# Reading a nanobody interface on SUI1

The surface this nanobody covers is largely helical, with lysine and glutamate side chains bordering a patch of leucine and alanine. It belongs to a putative bacterial translation initiation factor, SUI1. All structures and binding outcomes here are computed, not measured.

Target sequence: MSDDSLVYSTGSGRINQQKEKSITPSDGYARVRRETKGRKGKGVIVISGLGLDNKALKELAKKLKKTCGSGGSVVDETIEVQGDKRDVIQQVLEKAGFKVKFTGG

Starting nanobody: QVQLVESGGGLVQAGGSLRLSCAASGSIDFLGGMGWYRQAPGKQRDFLAVIAFGGRTEYADSVKGRFTISRDNAKNTAYLQMNSLKVEDTAVYYCAASDDVYEEMKYWGQGTQVTVSS

Modelled complex:
């Protein structure tokens, strides 16, 4: 019986304390925004609000990178995909069962 | 090419519970949807439940409240928890999967027998 919720590991003073292991609950919407700050005009699309654990985030990120033909990574509870292929990303997310909101503001 | 293998079927008394598992293997790219169907002898295959990669679920009215679908995306495995089983639930249960949760199921398992006795 494994129970990750009992052991948290974050920060220097609490290295073996499991993070709250609270996945921010999703309302069914993936939130998609473009970010260009500090990136020399090569934007990145940031996807949040997914409500997925780290393993599932990595699987979705792999699909997004493959479909977009670009780089990307999982950062905290978000996925960053290089480039600006917003429509392709939307299609992948919808096929995975998310509704999509663009939060470019 | 994706292969689906069901397990967990068997004989159970009415009122009992059973948990089915469906493991996907092979050349898996991405399974946007996984679901469960069943077919009794001489009848058409009935939809039971589907779960999207993102966790959204849908159920047939006939099993809502008694059956619960879940999945482990890292293992490409889906589960069907069946509670309050009735003799009418006797059937071969099939796992199915699709690349897109909103498209027809593309991959089908061979089925596992569930028999509910009174």
């Amino acid at each position: 019986m494994s129970d990750d919720s009992l052991v948290y590991s974050t920060g220097s003073g609490r290295i073996n304390q499991q993070k709250e292991k609270s996945i921010t609950p999703s309302d069914g919407y993936a939130r998609v925004r473009r970010e260009t700050k500090g990136r020399k005009g090569k934007g990145v699309i940031v996807i949040s609000g997914l409500g997925l654990d780290n393993k599932a985030l990595k699987e979705l990120a792999k699909k997004l990178k493959k479909t977009c033909g670009s780089g990307g990574s999982v950062v905290d509870e978000t996925i960053e995909v290089q480039g600006d292929k917003r429509d392709v990303i939307q299609q992948v997310l919808e096929k995975a069962g998310f509704k999509v909101k663009f939060t470019g503001g | 090419q994706v292969q689906l293998v069901e397990s967990g079927g068997g004989l159970v008394q009415a009122g009992g519970s059973l948990r089915l598992s469906c493991a996907a293997s092979g050349s898996i790219d991405f399974l946007g949807g996984m679901g469960w169907y069943r077919q009794a002898p001489g009848k058409q295959r009935d939809f039971l439940a589907v779960i999207a990669f993102g966790g959204r679920t849908e159920y047939a009215d006939s099993v809502k409240g008694r059956f619960t679908i879940s999945r482990d995306n890292a293992k490409n495995t889906a589960y069907l928890q069946m509670n309050s089983l009735k003799v009418e639930d006797t059937a071969v249960y099939y796992c199915a999967a699709s690349d897109d949760v909103y498209e027809e199921m593309k991959y089908w398992g061979q089925g596992t027998q569930v028999t509910v006795s009174s």

Residues are numbered sequentially along each chain, not by an antibody scheme.

In the binder's CDR1, D29 forms salt bridges with target K63 and K66, and F30 rests on L60, K63 and A96. In CDR2, F53 covers target A56, E59, L60 and A96, while G54 makes a backbone hydrogen bond with A96. In CDR3, D100 lies against target K95 and V101 bonds to its backbone. Framework residue A74 touches target K55.

Substitutions are always in the binder, and each mutant is built from and compared with the best design so far.

## G54→S

Is G54→S likely to make the binder stickier toward the target?

Result: Yes, it is predicted to be stickier. S54 keeps the backbone bond with target A96, adds a hydrogen bond to the G97 backbone and nestles against G97 and F98. A small polar side chain seems to suit the exposed backbone of this target loop. The substitution is carried forward.

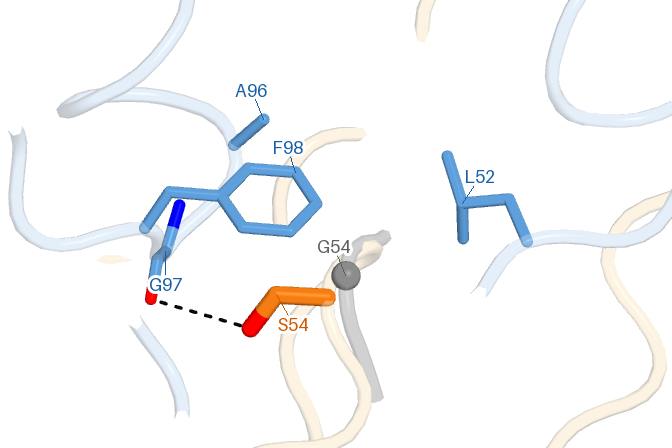
G54→S beside target L52, A96, G97 and F98, with the old side chain gray, the new one orange and target residues blue. Only one of the repeated predictions is pictured each time, with dashes for its possible hydrogen bonds; the text follows the consensus of the predictions, so the two can differ.

## F30→N and S54→T

Characterise the binding outcome of F30→N with S54→T.

Result: Predicted binding is greatly impaired, and the mutant cannot be placed reliably on the target. Asparagine removes the ring that covered target L60, K63 and A96, while threonine's extra methyl may crowd the loop at G97. Either could be responsible, and neither is kept.

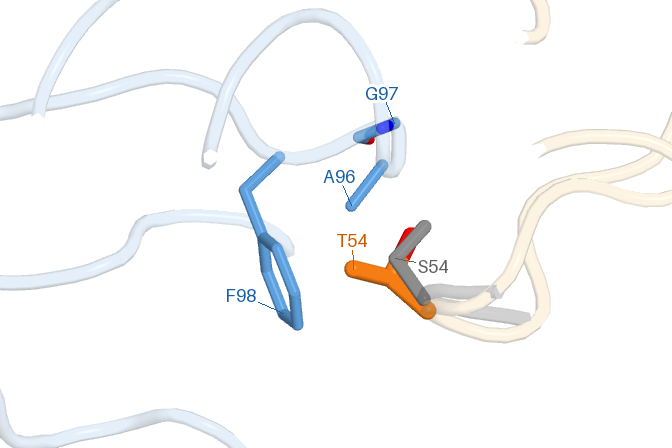
S54→T near target A96, G97 and F98, with the mutant overlaid on the earlier pose.

## F53→R and S54→R

Briefly: F53→R plus S54→R, and binding?

Result: The pair is predicted to impair it severely, leaving no dependable binding position. Long, positive side chains replace the ring over target A56 and L60 and the small serine beside G97. They are probably a poor match for this partly nonpolar, lysine-bordered surface. Both are dropped.

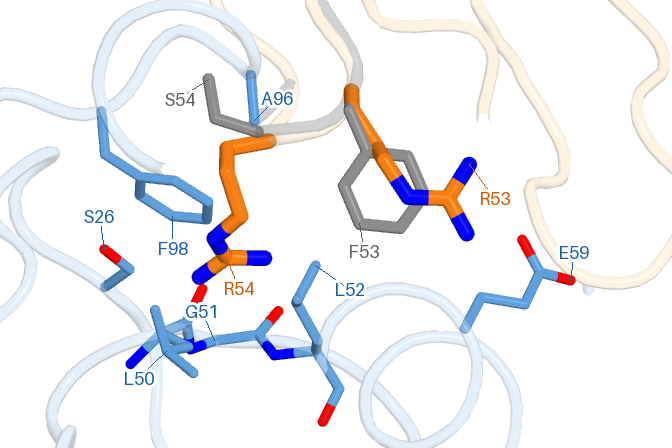
F53→R and S54→R overlaid on the earlier pose, near target L52, E59, A96 and F98.

## F30→H and D100→L

Are F30→H and D100→L likely to make the binder stickier?

Result: No, it is expected to be far less sticky, and how it would sit is uncertain. Histidine offers target L60 and A96 a more polar ring, and leucine removes a negative charge beside K95. Both are plausible costs, and the pair is discarded.

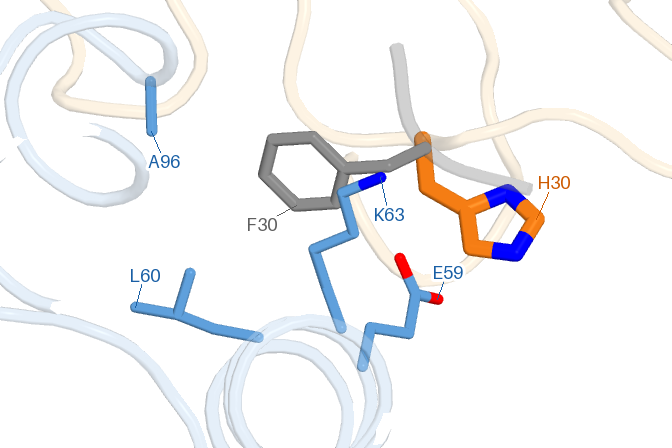
F30→H near target E59, L60, K63 and A96, overlaid on the earlier pose.

## F30→L and G32→S

Characterise the binding outcome of F30→L with G32→S.

Result: Modelled binding is impaired. The binder shifts, and L30 meets target E59 instead of L60, K63 and A96. G32 had grazed K95 and A96, but S32 finds no lasting partner.

Binder L31 moves onto K63 and A96, and S54 gains a bond to the A96 backbone. This apparently fails to offset the loss of the D29 salt bridge to K66 and the V101 backbone bond to K95. Neither substitution stays.

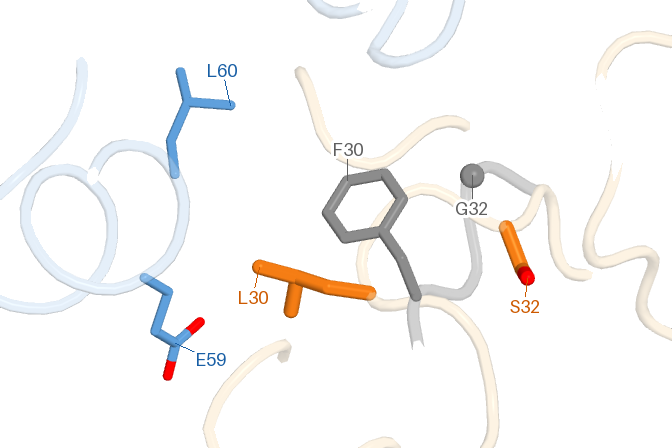
F30→L and G32→S with target E59 and L60, the old binder overlaid on the new pose.

## Y102→F

Briefly: Y102→F and binding?

Result: It has essentially no predicted effect. In CDR3, Y102 only brushes target E94 and G97, and after a shift in pose F102 only brushes E94. The hydroxyl seems to contribute little here. The best design so far keeps its tyrosine.

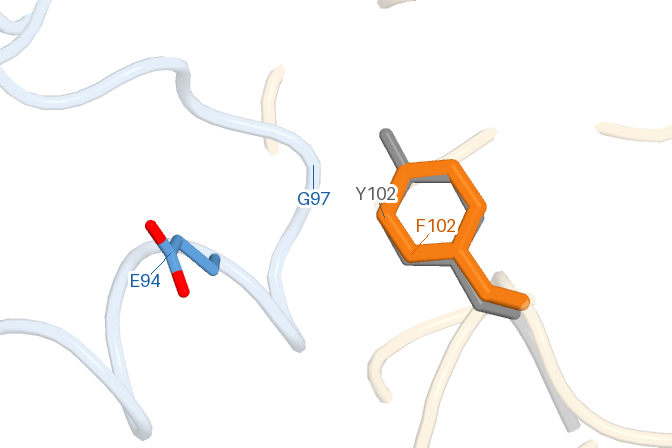
Y102→F beside target E94 and G97.

## F53→E and R56→Y

Are F53→E and R56→Y likely to make the binder stickier?

Result: No, the prediction is much weaker binding, with no trustworthy arrangement of the complex. Glutamate puts a negative charge where the ring lay against target L60 and the acidic E59. Binder R56 had only skimmed target G97 and K99, so position 53 is the likelier cause, though the pair cannot prove it. Both are dropped.

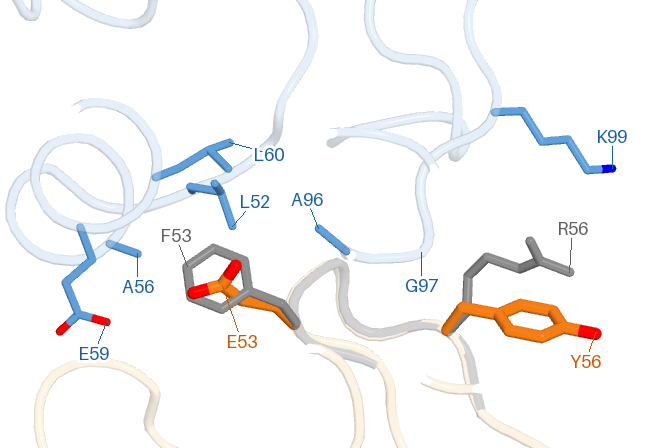
F53→E and R56→Y overlaid on the earlier pose, near target A56, E59, L60, G97 and K99.

## G32→F and Y102→H

Characterise the binding outcome of G32→F with Y102→H.

Result: Predicted binding is improved. Where glycine offered almost nothing, F32 lies against target K63, V92, K95 and A96. An aromatic ring can cover both nonpolar residues and the hydrocarbon stems of lysines.

The binder repositions: H102 touches target Q17, V101 settles against K95, and F30 leaves L60 and A96. The new ring is an appealing explanation, but its effect is not separated from histidine's. Both are carried forward.

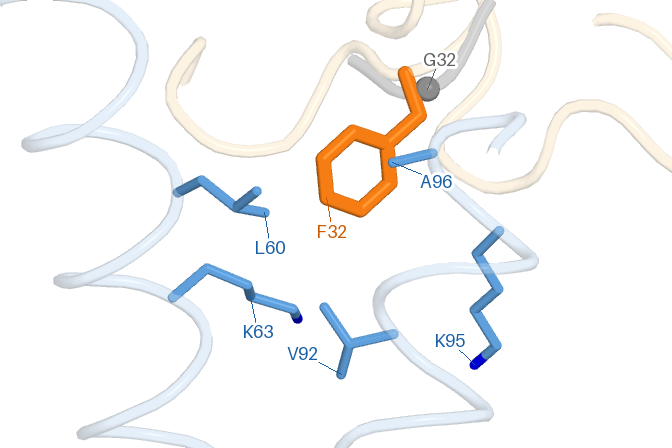
G32→F among target L60, K63, V92, K95 and A96, the old binder overlaid on the new pose.

## G33→S and D99→E

Briefly: G33→S plus D99→E, and binding?

Result: The pair is predicted to improve it, although its own contacts do not explain why. Position 33 makes no sustained contact either way, and E99, like D99, only grazes target K95. The pose changes, bringing V101 against target G97 and H102 against E94, so the benefit may come indirectly through loop shape. Both join the best design so far.

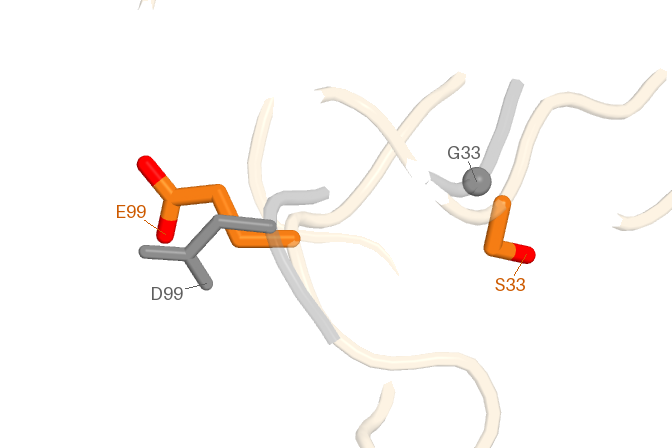
G33→S and D99→E, with no target residue close enough to be drawn.

## A52→G and F53→R

Are A52→G and F53→R likely to make the binder stickier?

Result: No, it is expected to be far less sticky, and no convincing complex emerges. Binder A52 had only light contact with target A96 and G97, though glycine could loosen CDR2. Arginine again puts a charge where F53 covered A56, L60 and A96, a likely mismatch. Neither is kept.

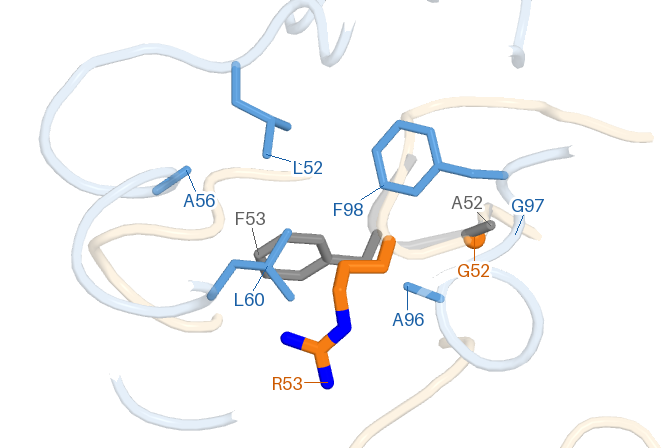
A52→G and F53→R overlaid on the earlier pose, near target L52, A56, L60 and A96.

## D29→L and S54→D

Characterise the binding outcome of D29→L with S54→D.

Result: Computed binding is severely impaired, and the binder's placement is unresolved. Leucine cannot form the salt bridge D29 made with target K63. Aspartate, unlike serine, cannot donate a side-chain hydrogen bond, and may be repelled by backbone carbonyls around A96 and G97. The pair is discarded.

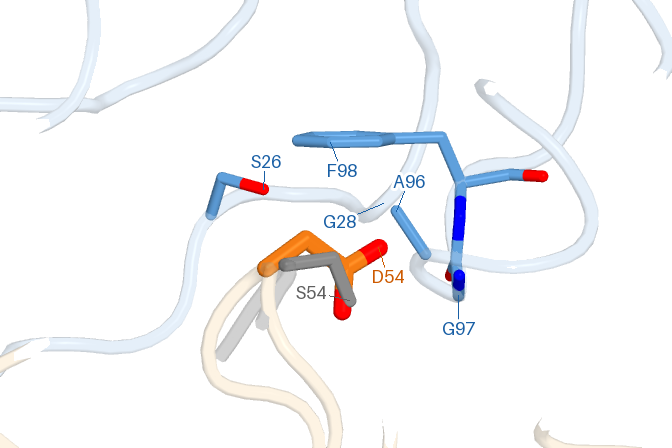
S54→D near target A96, G97 and F98, overlaid on the earlier pose.

## F30→R and D100→Q

Briefly: F30→R plus D100→Q, and binding?

Result: The pair is predicted to impair it. F30 lay against target E59 and K63, but R30 keeps only E59, perhaps repelled by the lysine. Q100 still touches K95 but lacks the complementary charge.

As the binder shifts, framework N73 meets target A56 and A74 hydrogen-bonds to K55, while F53 loses L60 and H102 loses E94. Both substitutions are dropped.

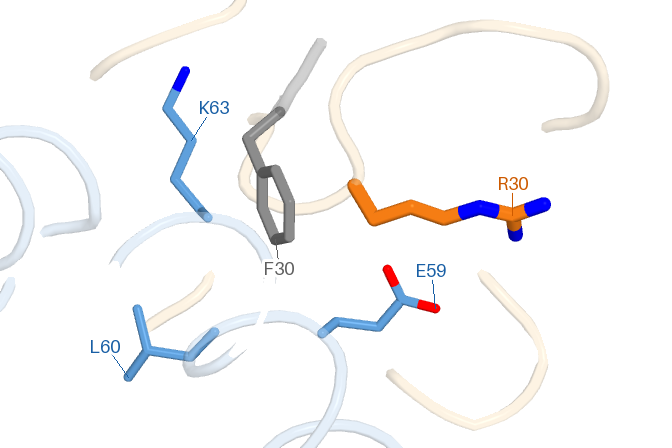
F30→R beside target E59, L60 and K63.

## F32→Y and S54→N

Are F32→Y and S54→N likely to make the binder stickier?

Result: No, it is predicted to be less sticky, which the local contacts do not readily explain. Y32 keeps the ring's contact with target K95 and A96 and adds V92. N54 preserves serine's hydrogen bonds and also presses on A96.

In the shifted pose D29 regains target K66, but F53 loses its backbone bond with A96, possibly because the larger side chains displace CDR2. Neither substitution stays.

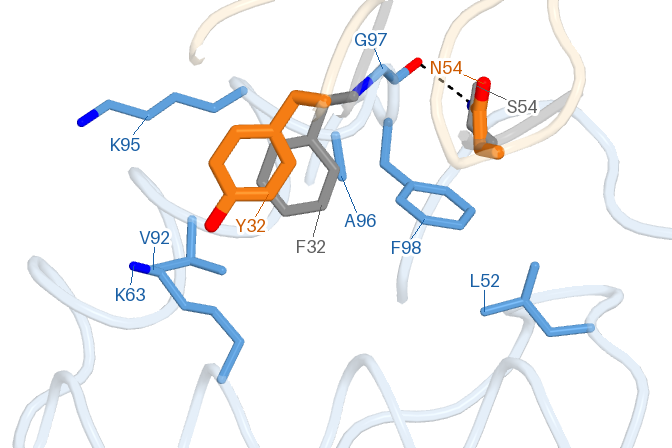
F32→Y and S54→N near target V92, K95, A96, G97 and F98.

## G55→D and V101→P

Characterise the binding outcome of G55→D with V101→P.

Result: Modelled binding is impaired. P101 still touches target K95 but loses the backbone bond to it, consistent with proline having no amide hydrogen, and it leaves G97. Binder position 55 stays clear of the target, though aspartate could alter CDR2's shape. The pose moves, with D29 gaining K66 and H102 losing E94. The pair is discarded.

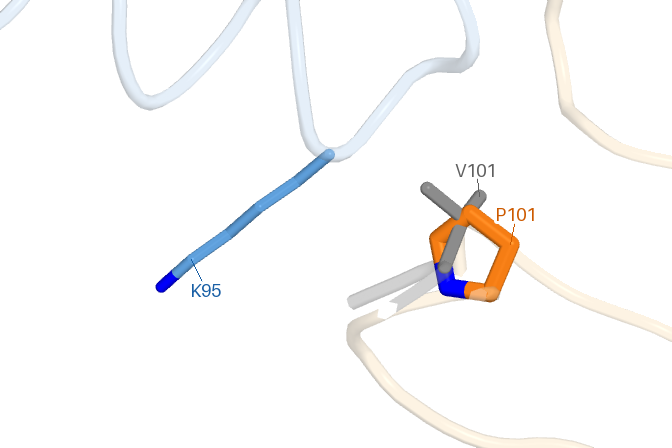
V101→P beside target K95, the old binder overlaid on the new pose.

## F30→E and S54→G

Briefly: F30→E plus S54→G, and binding?

Result: The pair is predicted to impair it greatly. E30 forms a salt bridge with target K63, but D29 loses its own, so the lysine merely changes partners. G54 gives up serine's hydrogen bonds and only skims L52, A96 and F98, while the shifted F53 leaves L60. Since serine outperformed glycine earlier, its removal probably contributes. Both are dropped.

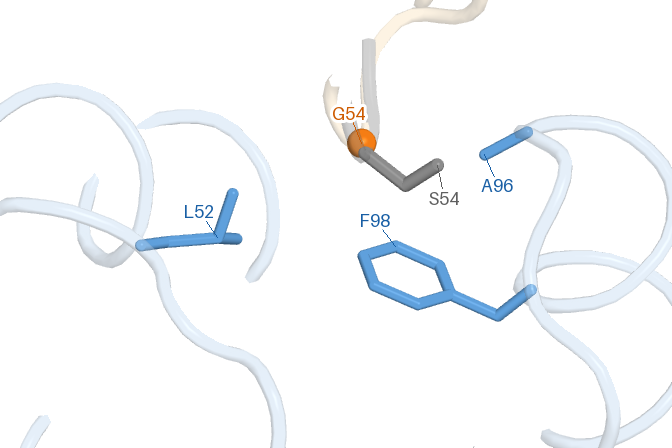
S54→G near target L52, A96 and F98, the old binder overlaid on the new pose.

## F30→I and F53→Y

Are F30→I and F53→Y likely to make the binder stickier?

Result: Yes, it is expected to be stickier. In an adjusted pose, I30 holds target E59 and K63 as phenylalanine did. Y53 keeps the contacts with A56, L60 and A96, including the A96 backbone bond, while reaching L52 and hydrogen-bonding to the A56 backbone. Tyrosine may help by adding a polar anchor without sacrificing the ring, though neither substitution is tested alone. Both are carried forward.

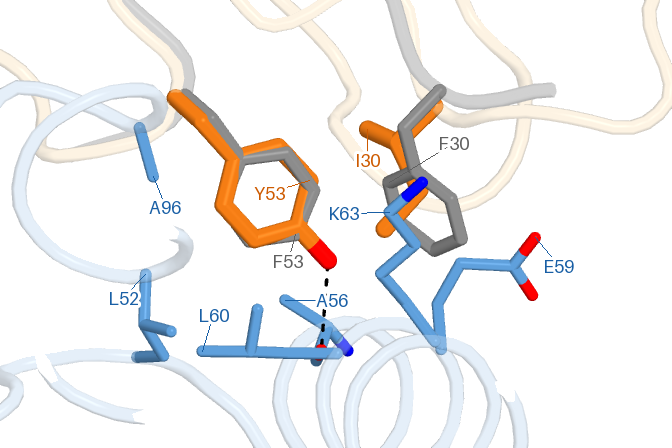
F30→I and F53→Y among target L52, A56, E59, L60, K63 and A96, the old binder overlaid on the new pose.

## What this target wants

The best design overall carries F30→I, G32→F, G33→S, F53→Y, G54→S, D99→E and Y102→H. It is predicted to bind far better than the starting nanobody, with a confidently modelled interface.

Final sequence: QVQLVESGGGLVQAGGSLRLSCAASGSIDILFSMGWYRQAPGKQRDFLAVIAYSGRTEYADSVKGRFTISRDNAKNTAYLQMNSLKVEDTAVYYCAASEDVHEEMKYWGQGTQVTVSS

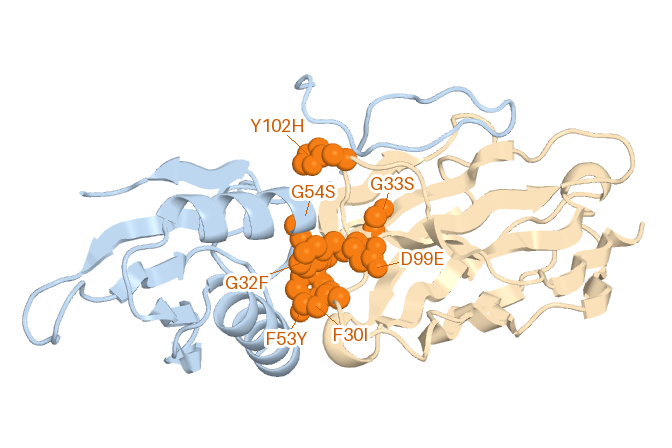
The whole final complex, with the target pale blue, the binder pale orange and side chains that differ from the start as orange spheres.

The predictions favor aromatic rings on the target's nonpolar patch: binder F32 over L60, V92, K95 and A96, and Y53 over L52, A56, L60 and A96. They favor a small serine at binder 54 against the target's G97 and F98, the only gain traced to a single substitution.

Around this core, the models favor acidic D29 opposite target K63 and D100 beside K95. Position 30 does best with isoleucine or phenylalanine against E59 and K63, although the leucine mutant shows that being nonpolar is no guarantee. V101 supplies a backbone bond to K95, while H102 and A74 touch E94 and K55 at the edges.

The predictions disfavor charge at binder 53, polar or charged residues at 30, replacements for serine at 54, proline at 101 and removal of the acids at 29 and 100. Nearly all these warnings come from paired substitutions, so they describe patterns more firmly than individual causes.